The target was an acyl-homoserine-lactone synthase from Streptomycetaceae, or possibly one domain of it.

Target sequence: MHRIVAGRPADPHLPGELRDAMFRLRHQVFHERLRWQVRSRNGRERDSFDDLDPVYVIGCHTESGTVTASLRMLPTTGPYMLRDVFPQALRGAPAPCDPQTWEISRLCVTRPAHVRGSGYELTQRLLAAAAEYAAGEAVHSFVAISQVTVERMAAGAGVPSRRFGDGRSVLLGELACTAYSMPVSALSMR

Starting minibinder sequence: MYKESELSEPVDVNPAAVLSFANARIEDLGENRYLVEDGDRAYLVRVRDGKVKVWPLSPEQRR

This is the structural model for those sequences.
Amino acid sequence: MHRIVAGRPADPHLPGELRDAMFRLRHQVFHERLRWQVRSRNGRERDSFDDLDPVYVIGCHTESGTVTASLRMLPTTGPYMLRDVFPQALRGAPAPCDPQTWEISRLCVTRPAHVRGSGYELTQRLLAAAAEYAAGEAVHSFVAISQVTVERMAAGAGVPSRRFGDGRSVLLGELACTAYSMPVSALSMR
Amino acid sequence: MYKESELSEPVDVNPAAVLSFANARIEDLGENRYLVEDGDRAYLVRVRDGKVKVWPLSPEQRR
């Protein structure tokens, strides 16, 4: 059974030990498994965007307290990864900068696809919690960067999305990636 | 290639939950099908007509 918590670092419902476990999950996924060029220290992956008071959505197992999924949201009115780290993914389009658009980054799930579908439910609940939080802040749109194949798979499944500029992919390291927007409502649990 | 009739029972997956594979290695097989590899686990994923089906693959089927 999993519990989903959403909040900013100072939120009492998002205690420091939960956030620390999230940074360890990010290390396991991005540094160890994916071998991304990320800042990782003492088994924790953090970057300068974590100092900007982001909203975290964290999924954990209720019995063990183990963090199994997380994502980060940042307003586009401040610094965010698509604009400030990977602007080539915008393909020449202007970067969003408005209070109704937030960026999702650092989506990770330790066990995303299991035989009986419980990992899929966790991801759906994580994204729905992100959408609920964002809607409560009058956010209507998300932007993100992901592998092209992930975006293509979601689009083929009927998740509404729109790529930036000419819609071509970019290489981020060895990985073909694309940037896109989607309505917040596309991630709700309807 | 993979023939769906020769695989185990698929799982129907909510469309947004395909983002579960955000950290997996994914190969586009054409015809709305993907081979998804996540550690020692592998899956055939089909996305068609707003529906997502996932077939877990055994080690033998993966190769």

All structures and effects on binding described here were computer predictions, not measurements.

The first candidate changed the binder by Y34L, D38N and R41Q. Y34 had rested against target M153, D38 had formed a salt bridge with target R33, and R41 had sat near the like charge of target R111. Edited this way, the binder was predicted to bind far less strongly than the starting design, which remained the current lead. The new leucine touched target T149 and M153, Q41 lay against R111, and N38 kept a hydrogen bond to R33. Relieving the repulsion may not have made up for losing a salt bridge and an aromatic ring.

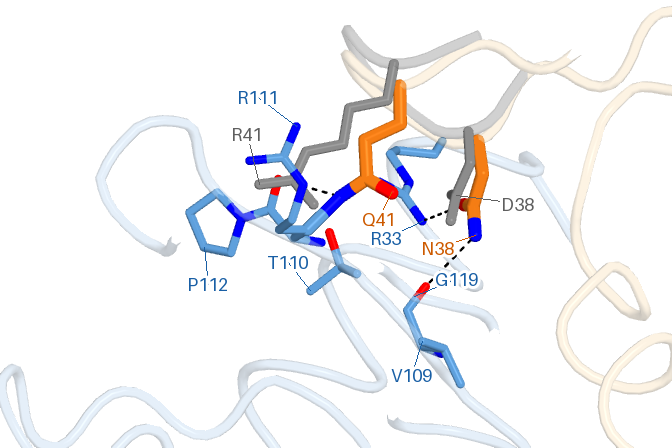
R41Q and D38N near target R33 and R111, with the old binder laid onto the new pose, old side chains gray, new ones orange and target residues blue. Each close-up shows one of several predicted models, with close polar atoms joined by dashes; some don't hold up in repeat predictions, and the text doesn't count them.

Next came A24V, Y34F and V45K. The backbone of A24 had hydrogen-bonded to target Q147, while Y34 and V45 had both touched target M153. This form performed far worse than the current lead in the prediction, and it could not be placed reliably on the target. Putting lysine's charge beside a nonpolar methionine was a plausible cause, though the substitutions could not be separated.

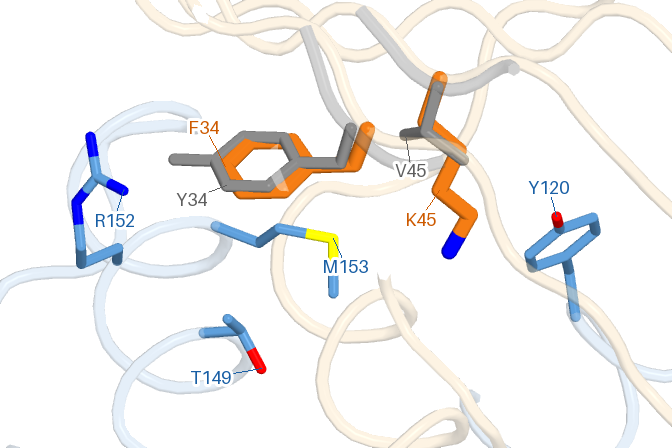
Y34F and V45K with target Y120, T149, R152 and M153.

S20L and D28Y replaced a helix serine that had hydrogen-bonded to target T123 and a strand aspartate that had paired with target R152. The binder's modelled hold on the target was much weaker. L20 touched target V109, Y120 and T123, and Y28 leaned on R152, but neither preserved the polar interaction. The added bulk apparently did not repay those losses.

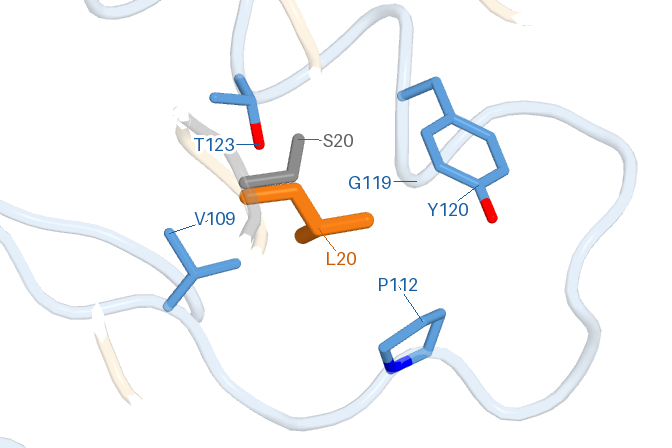
S20L among target V109, Y120 and T123.

Another candidate combined S20D, A22I and Y43I. Binder S20 had bonded to target T123, A22 had touched target L107 and made a backbone hydrogen bond to Q147, and Y43 had only grazed target Y120. With these introduced, the computed complex was weaker. Yet D20 kept the T123 bond and gained a salt bridge to target R111, I22 additionally reached target S146 and V150, and I43 still grazed Y120. Binder V45 lost target M153, but the contacts did not clearly explain the decline.

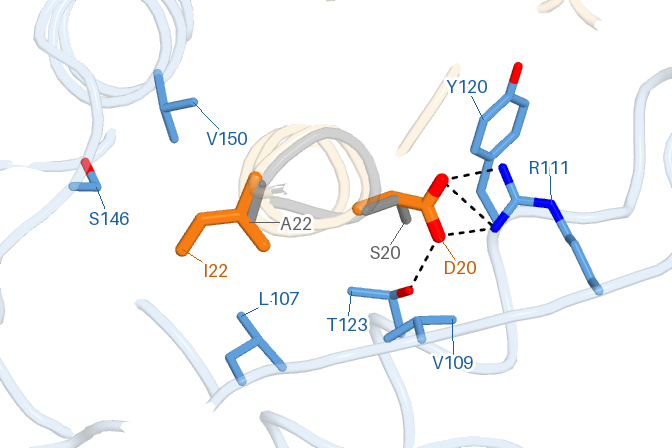
S20D and A22I with target L107, R111, T123, S146 and V150.

A16V, I26V and V47A resized nonpolar side chains. A16 had skimmed target L127, V159, A186 and L187, I26 had lain against target T149, V150 and M153, and V47 against target G156 and A157. The predicted result was improved binding, and this candidate became the current lead. V16 settled against L127 and L187, V26 lost M153 but gained a backbone hydrogen bond to T149, and A47 touched M153 and A157. Filling a gap in one place while trimming elsewhere may have seated the binder better.

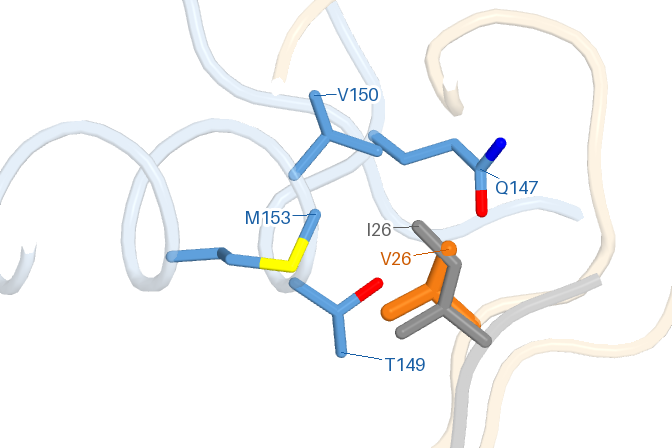
I26V beside target Q147, T149, V150 and M153.

On that background, E9Q and Y34L altered a loop glutamate that had paired with target R116 and the tyrosine resting on target M153. The variant was expected to associate far less readily than the current lead. Q9 found no lasting partner. The leucine still touched M153, but binder F21 lost that residue and S20 lost its bond to target T123. Either the missing charge or the missing ring could have unsettled the interface.

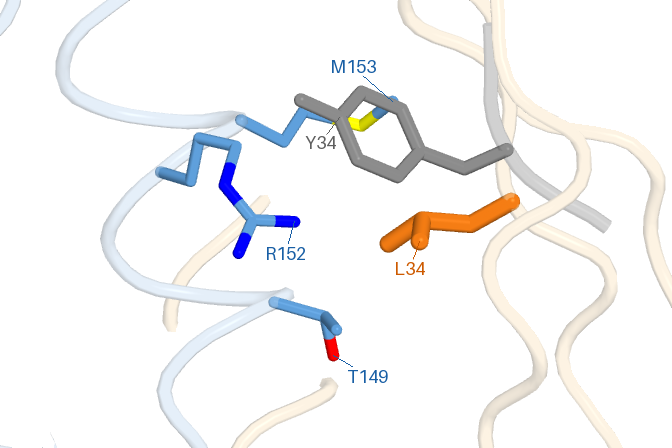
Y34L with target T149, R152 and M153.

S20D, Y34A and K51A followed. Binder S20 had touched target Y120 and bonded to T123, Y34 had covered target M153, and K51 had brushed target A157. This binder was predicted to bind much less strongly. Its pose shifted, and D20 paired with target R111 without bonding to T123. A34 still reached M153 and A51 still brushed A157, but binder F21 and A22 lost target M153 and L107, respectively. Removing the ring at 34 may have deprived the binder of a brace.

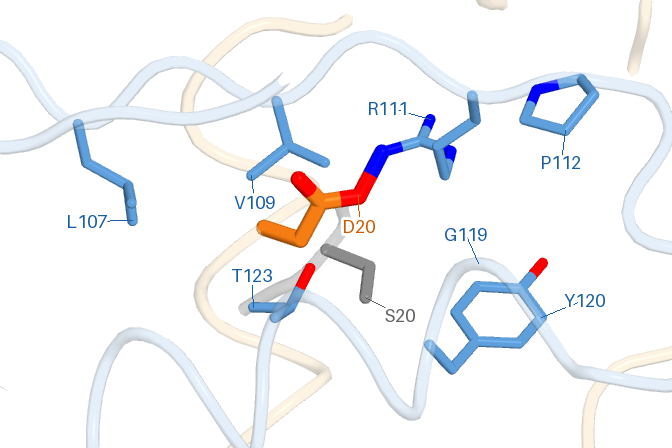
S20D near target V109, R111 and T123.

The next candidate carried A22V, Y34F and L35Y. A22 had contacted target L107 and Q147, Y34 had touched target M153, and L35 had made no consistent contact. It outperformed the current lead in the prediction and replaced it, keeping the earlier substitutions. V22 retained its partners, F34 touched target R152 as well as M153, binder V26 regained M153, and Y35 stayed off the target. A little more nonpolar surface at 22 and a ring without a hydroxyl at 34 may have fitted more snugly. Y34F had also appeared in a poor candidate, so its effect seemed to depend on the accompanying changes.

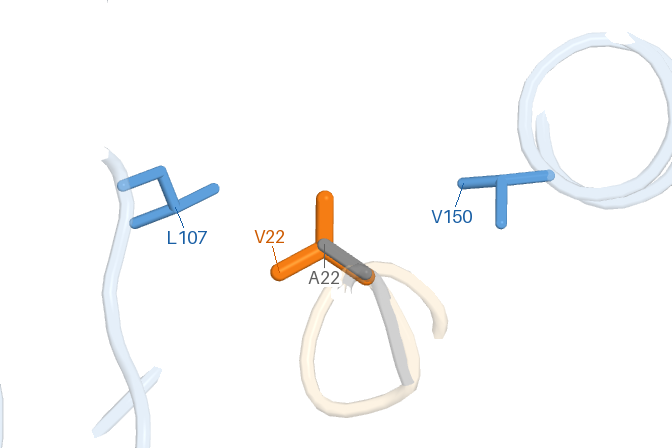
A22V with target L107 and V150.

A17S, G50A and V54Y enlarged small residues. A17 had touched target Y120, G50 had shared a backbone hydrogen bond with target G156, and V54 had just reached Y120. The predicted grip on the target was weaker. S17 added a hydrogen bond to the Y120 backbone, A50 kept the G156 bond, and Y54 pressed against Y120. However, binder N23 lost its bond to the backbone of target V109, and V26 lost target M153. Local gains may have come at the expense of the wider fit.

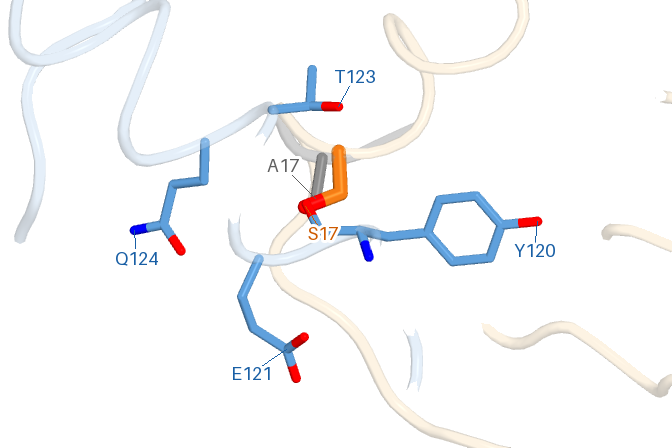
A17S beside target Y120, T123 and Q124.

A24E, F34Y and G50I were then tried together. The backbones of A24 and G50 had bonded to target Q147 and G156, respectively, and F34 had touched target R152 and M153. The modelled complex was far weaker. E24 kept the Q147 bond and paired with target R33, but binder D38 lost its own bridge to that arginine. Y34 retained only M153. I50 merely brushed target A157, and the G156 bonds from binder positions 48 and 50 disappeared. The new acid probably just displaced an existing partner, while branched isoleucine may have distorted the glycine loop.

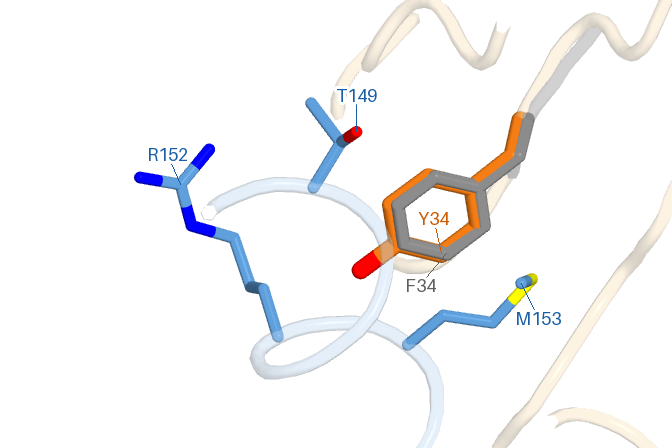
F34Y with target T149, R152 and M153.

V16A, A17F and S20A all fell in the binder's helix. V16 had touched target L127 and L187, A17 had touched target Y120, and S20 had contacted Y120 and bonded to target T123. The computed verdict was poorer binding. F17 reached target V115 as well as Y120, but A16 traded its leucine partners for target Q124, and A20 kept only Y120. The added ring seemingly could not replace the lost nonpolar contacts and hydrogen bond.

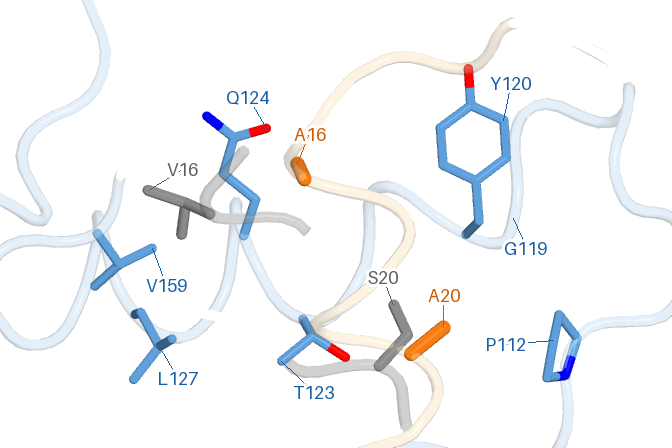
S20A and V16A with target Y120, T123, Q124 and L127.

L19F and V26N came next. L19 had touched target L127, while V26 had lain against target T149, V150 and M153, with a backbone bond to T149. This variant was predicted to associate more readily and became the current lead. F19 spanned target L127, V150, A154 and M182. N26 gave up V150 and M153 but hydrogen-bonded to T149, which binder F34 now touched too. The larger ring probably filled a hydrophobic pocket that leucine had only partly occupied, although N26 may have shared the credit.

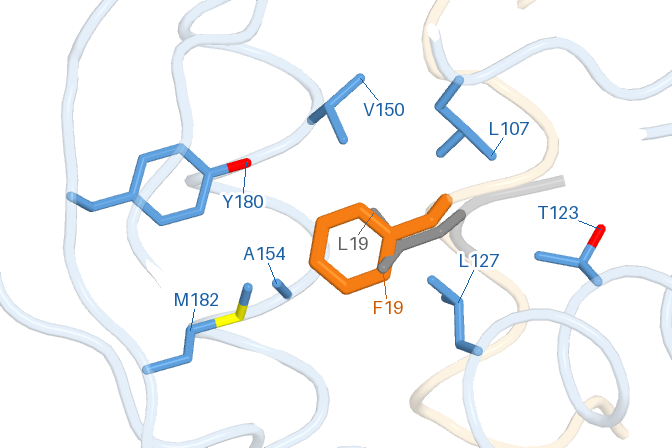
L19F among target L127, V150, A154 and M182.

A further candidate introduced V16N, F19L and F34Y. V16 had touched target L127 and L187, F19 had occupied the pocket between target L127 and M182, and F34 had covered target T149, R152 and M153. So edited, the binder was expected to bind less strongly. N16 bonded to the backbone of target A186 and kept L187 but lost L127, and L19 reached only L127. Y34 kept the same partners, so reduced hydrophobic contact along the helix was the likelier explanation.

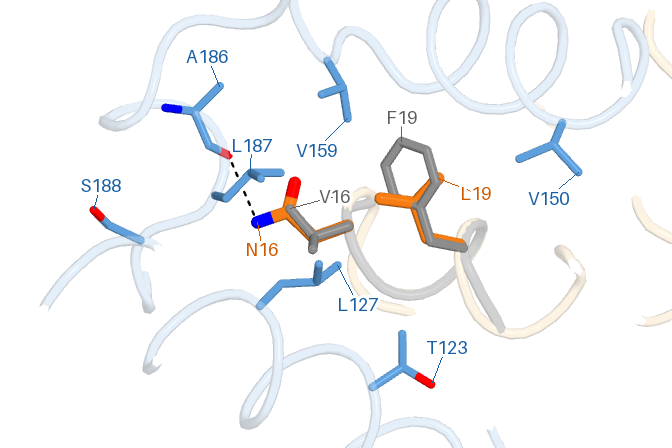
F19L and V16N with target L127, V150, A186 and L187.

V22E, N32R and F34M changed the valine contacting target L107 and Q147, an asparagine at the fringe of target R152, and the ring over target T149, R152 and M153. This form fared far worse than the current lead in the prediction, with no dependable binding arrangement. Glutamate in a nonpolar spot, arginine near another arginine and the loss of the ring could each have contributed.

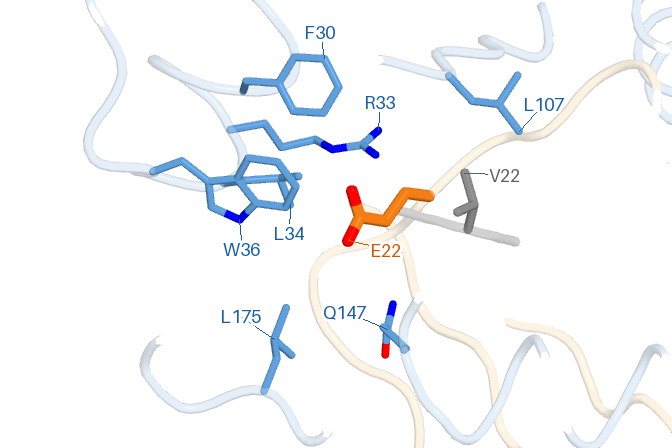
V22E near target F30, R33, L107 and Q147, with the variant laid onto the earlier design's pose.

Y43K and G50R replaced a tyrosine that had hydrogen-bonded to target R111 and the glycine whose backbone had bonded to target G156. The predicted hold was much weaker, and the binder's position became uncertain. Lysine might have repelled R111, and arginine might have strained a loop suited to glycine.

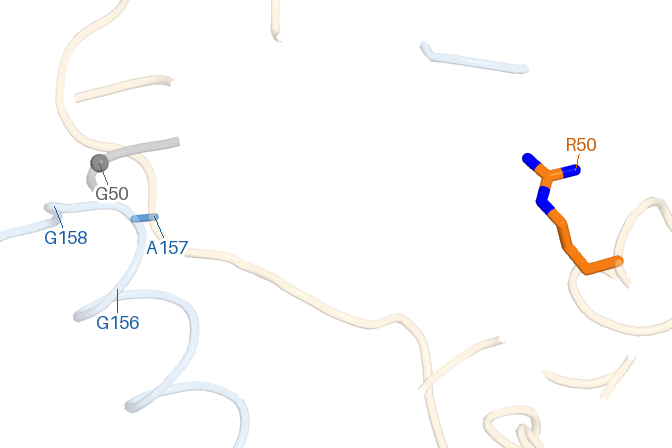
G50R near target G156, A157 and G158, with the variant laid onto the earlier design's pose.

In the candidate with P15K, V36A and A47K, the original proline had touched target A157, V36 had grazed target M153, and A47 had rested against M153. The computed complex was far weaker, and no trustworthy placement emerged. Long, charged lysines were probably ill suited to positions where compact side chains had met a nonpolar surface.

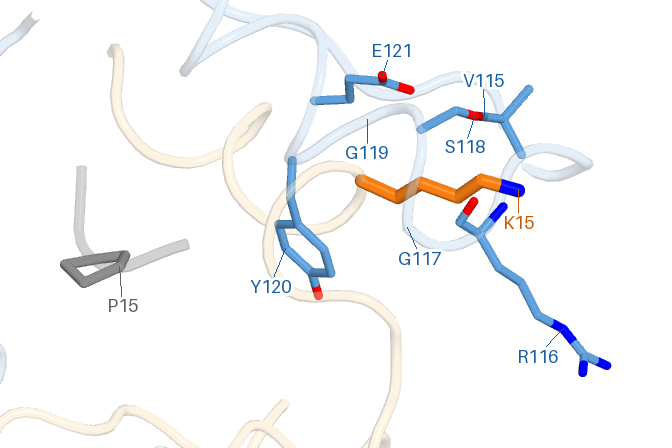
P15K with target V115, R116 and Y120, with the variant laid onto the earlier design's pose.

F19M and F34M exchanged aromatic rings for flexible chains. F19 had contacted target L127, V150, A154 and M182, and F34 had contacted target T149, R152 and M153. The predicted outcome was poorer binding. M19 no longer reached A154 or M182, and M34 lost R152. Hydrophobicity alone appeared insufficient, and the breadth of a ring probably mattered at one or both sites.

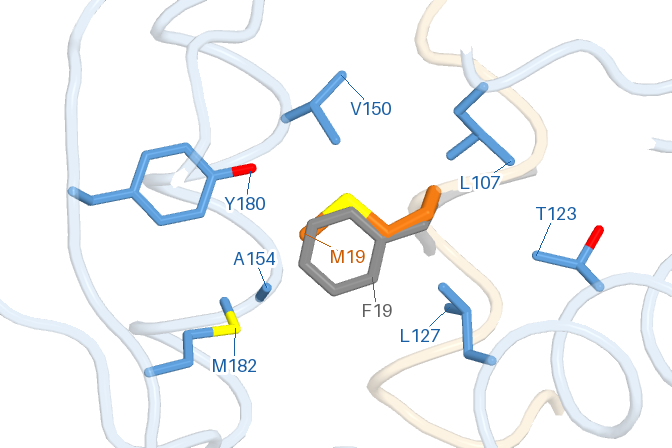
F19M among target L127, V150, A154 and M182.

The best design overall was therefore the candidate that had introduced L19F and V26N. Relative to the start it carried A16V, L19F, A22V, I26N, Y34F, L35Y and V47A. It was predicted to bind far better than the starting design, with a confidently modelled interface.

Final sequence: MYKESELSEPVDVNPVAVFSFVNARNEDLGENRFYVEDGDRAYLVRARDGKVKVWPLSPEQRR

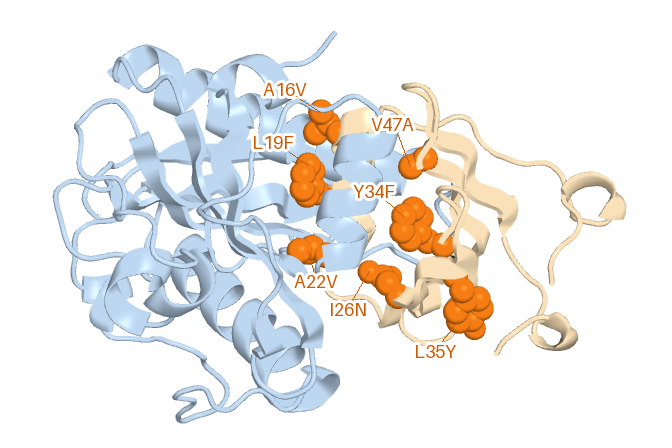
The whole final complex, with the target pale blue, the binder pale orange and side chains that differ from the start as orange spheres.

Although no substitution was tested alone, the predictions favored a closely fitted hydrophobic core. On the binder's helix, that meant valine at 16 against target L127 and L187, phenylalanine at 19 in the pocket of target L127, V150, A154 and M182, and the original V18 and F21 against target M153. Beyond the helix, they favored phenylalanine at 34 over target T149, R152 and M153, valine at 22 against target L107, and alanine at 47.

Around that core, they favored keeping specific polar links: binder S20 to target T123, N23 to the backbone of target L107, N26 to target T149, D38 to target R33, and Y43 to target R111. Backbone bonds also tied binder positions 22 and 24 to target Q147, and the loop containing G50 to target G156.

The predictions disfavored candidates that put charges at the nonpolar binder positions 15, 22, 45 or 47, replaced S20 or G50, or removed the rings at 19 or 34. New salt bridges and extra contacts did not ensure better predicted binding, particularly when established interactions were lost along the way.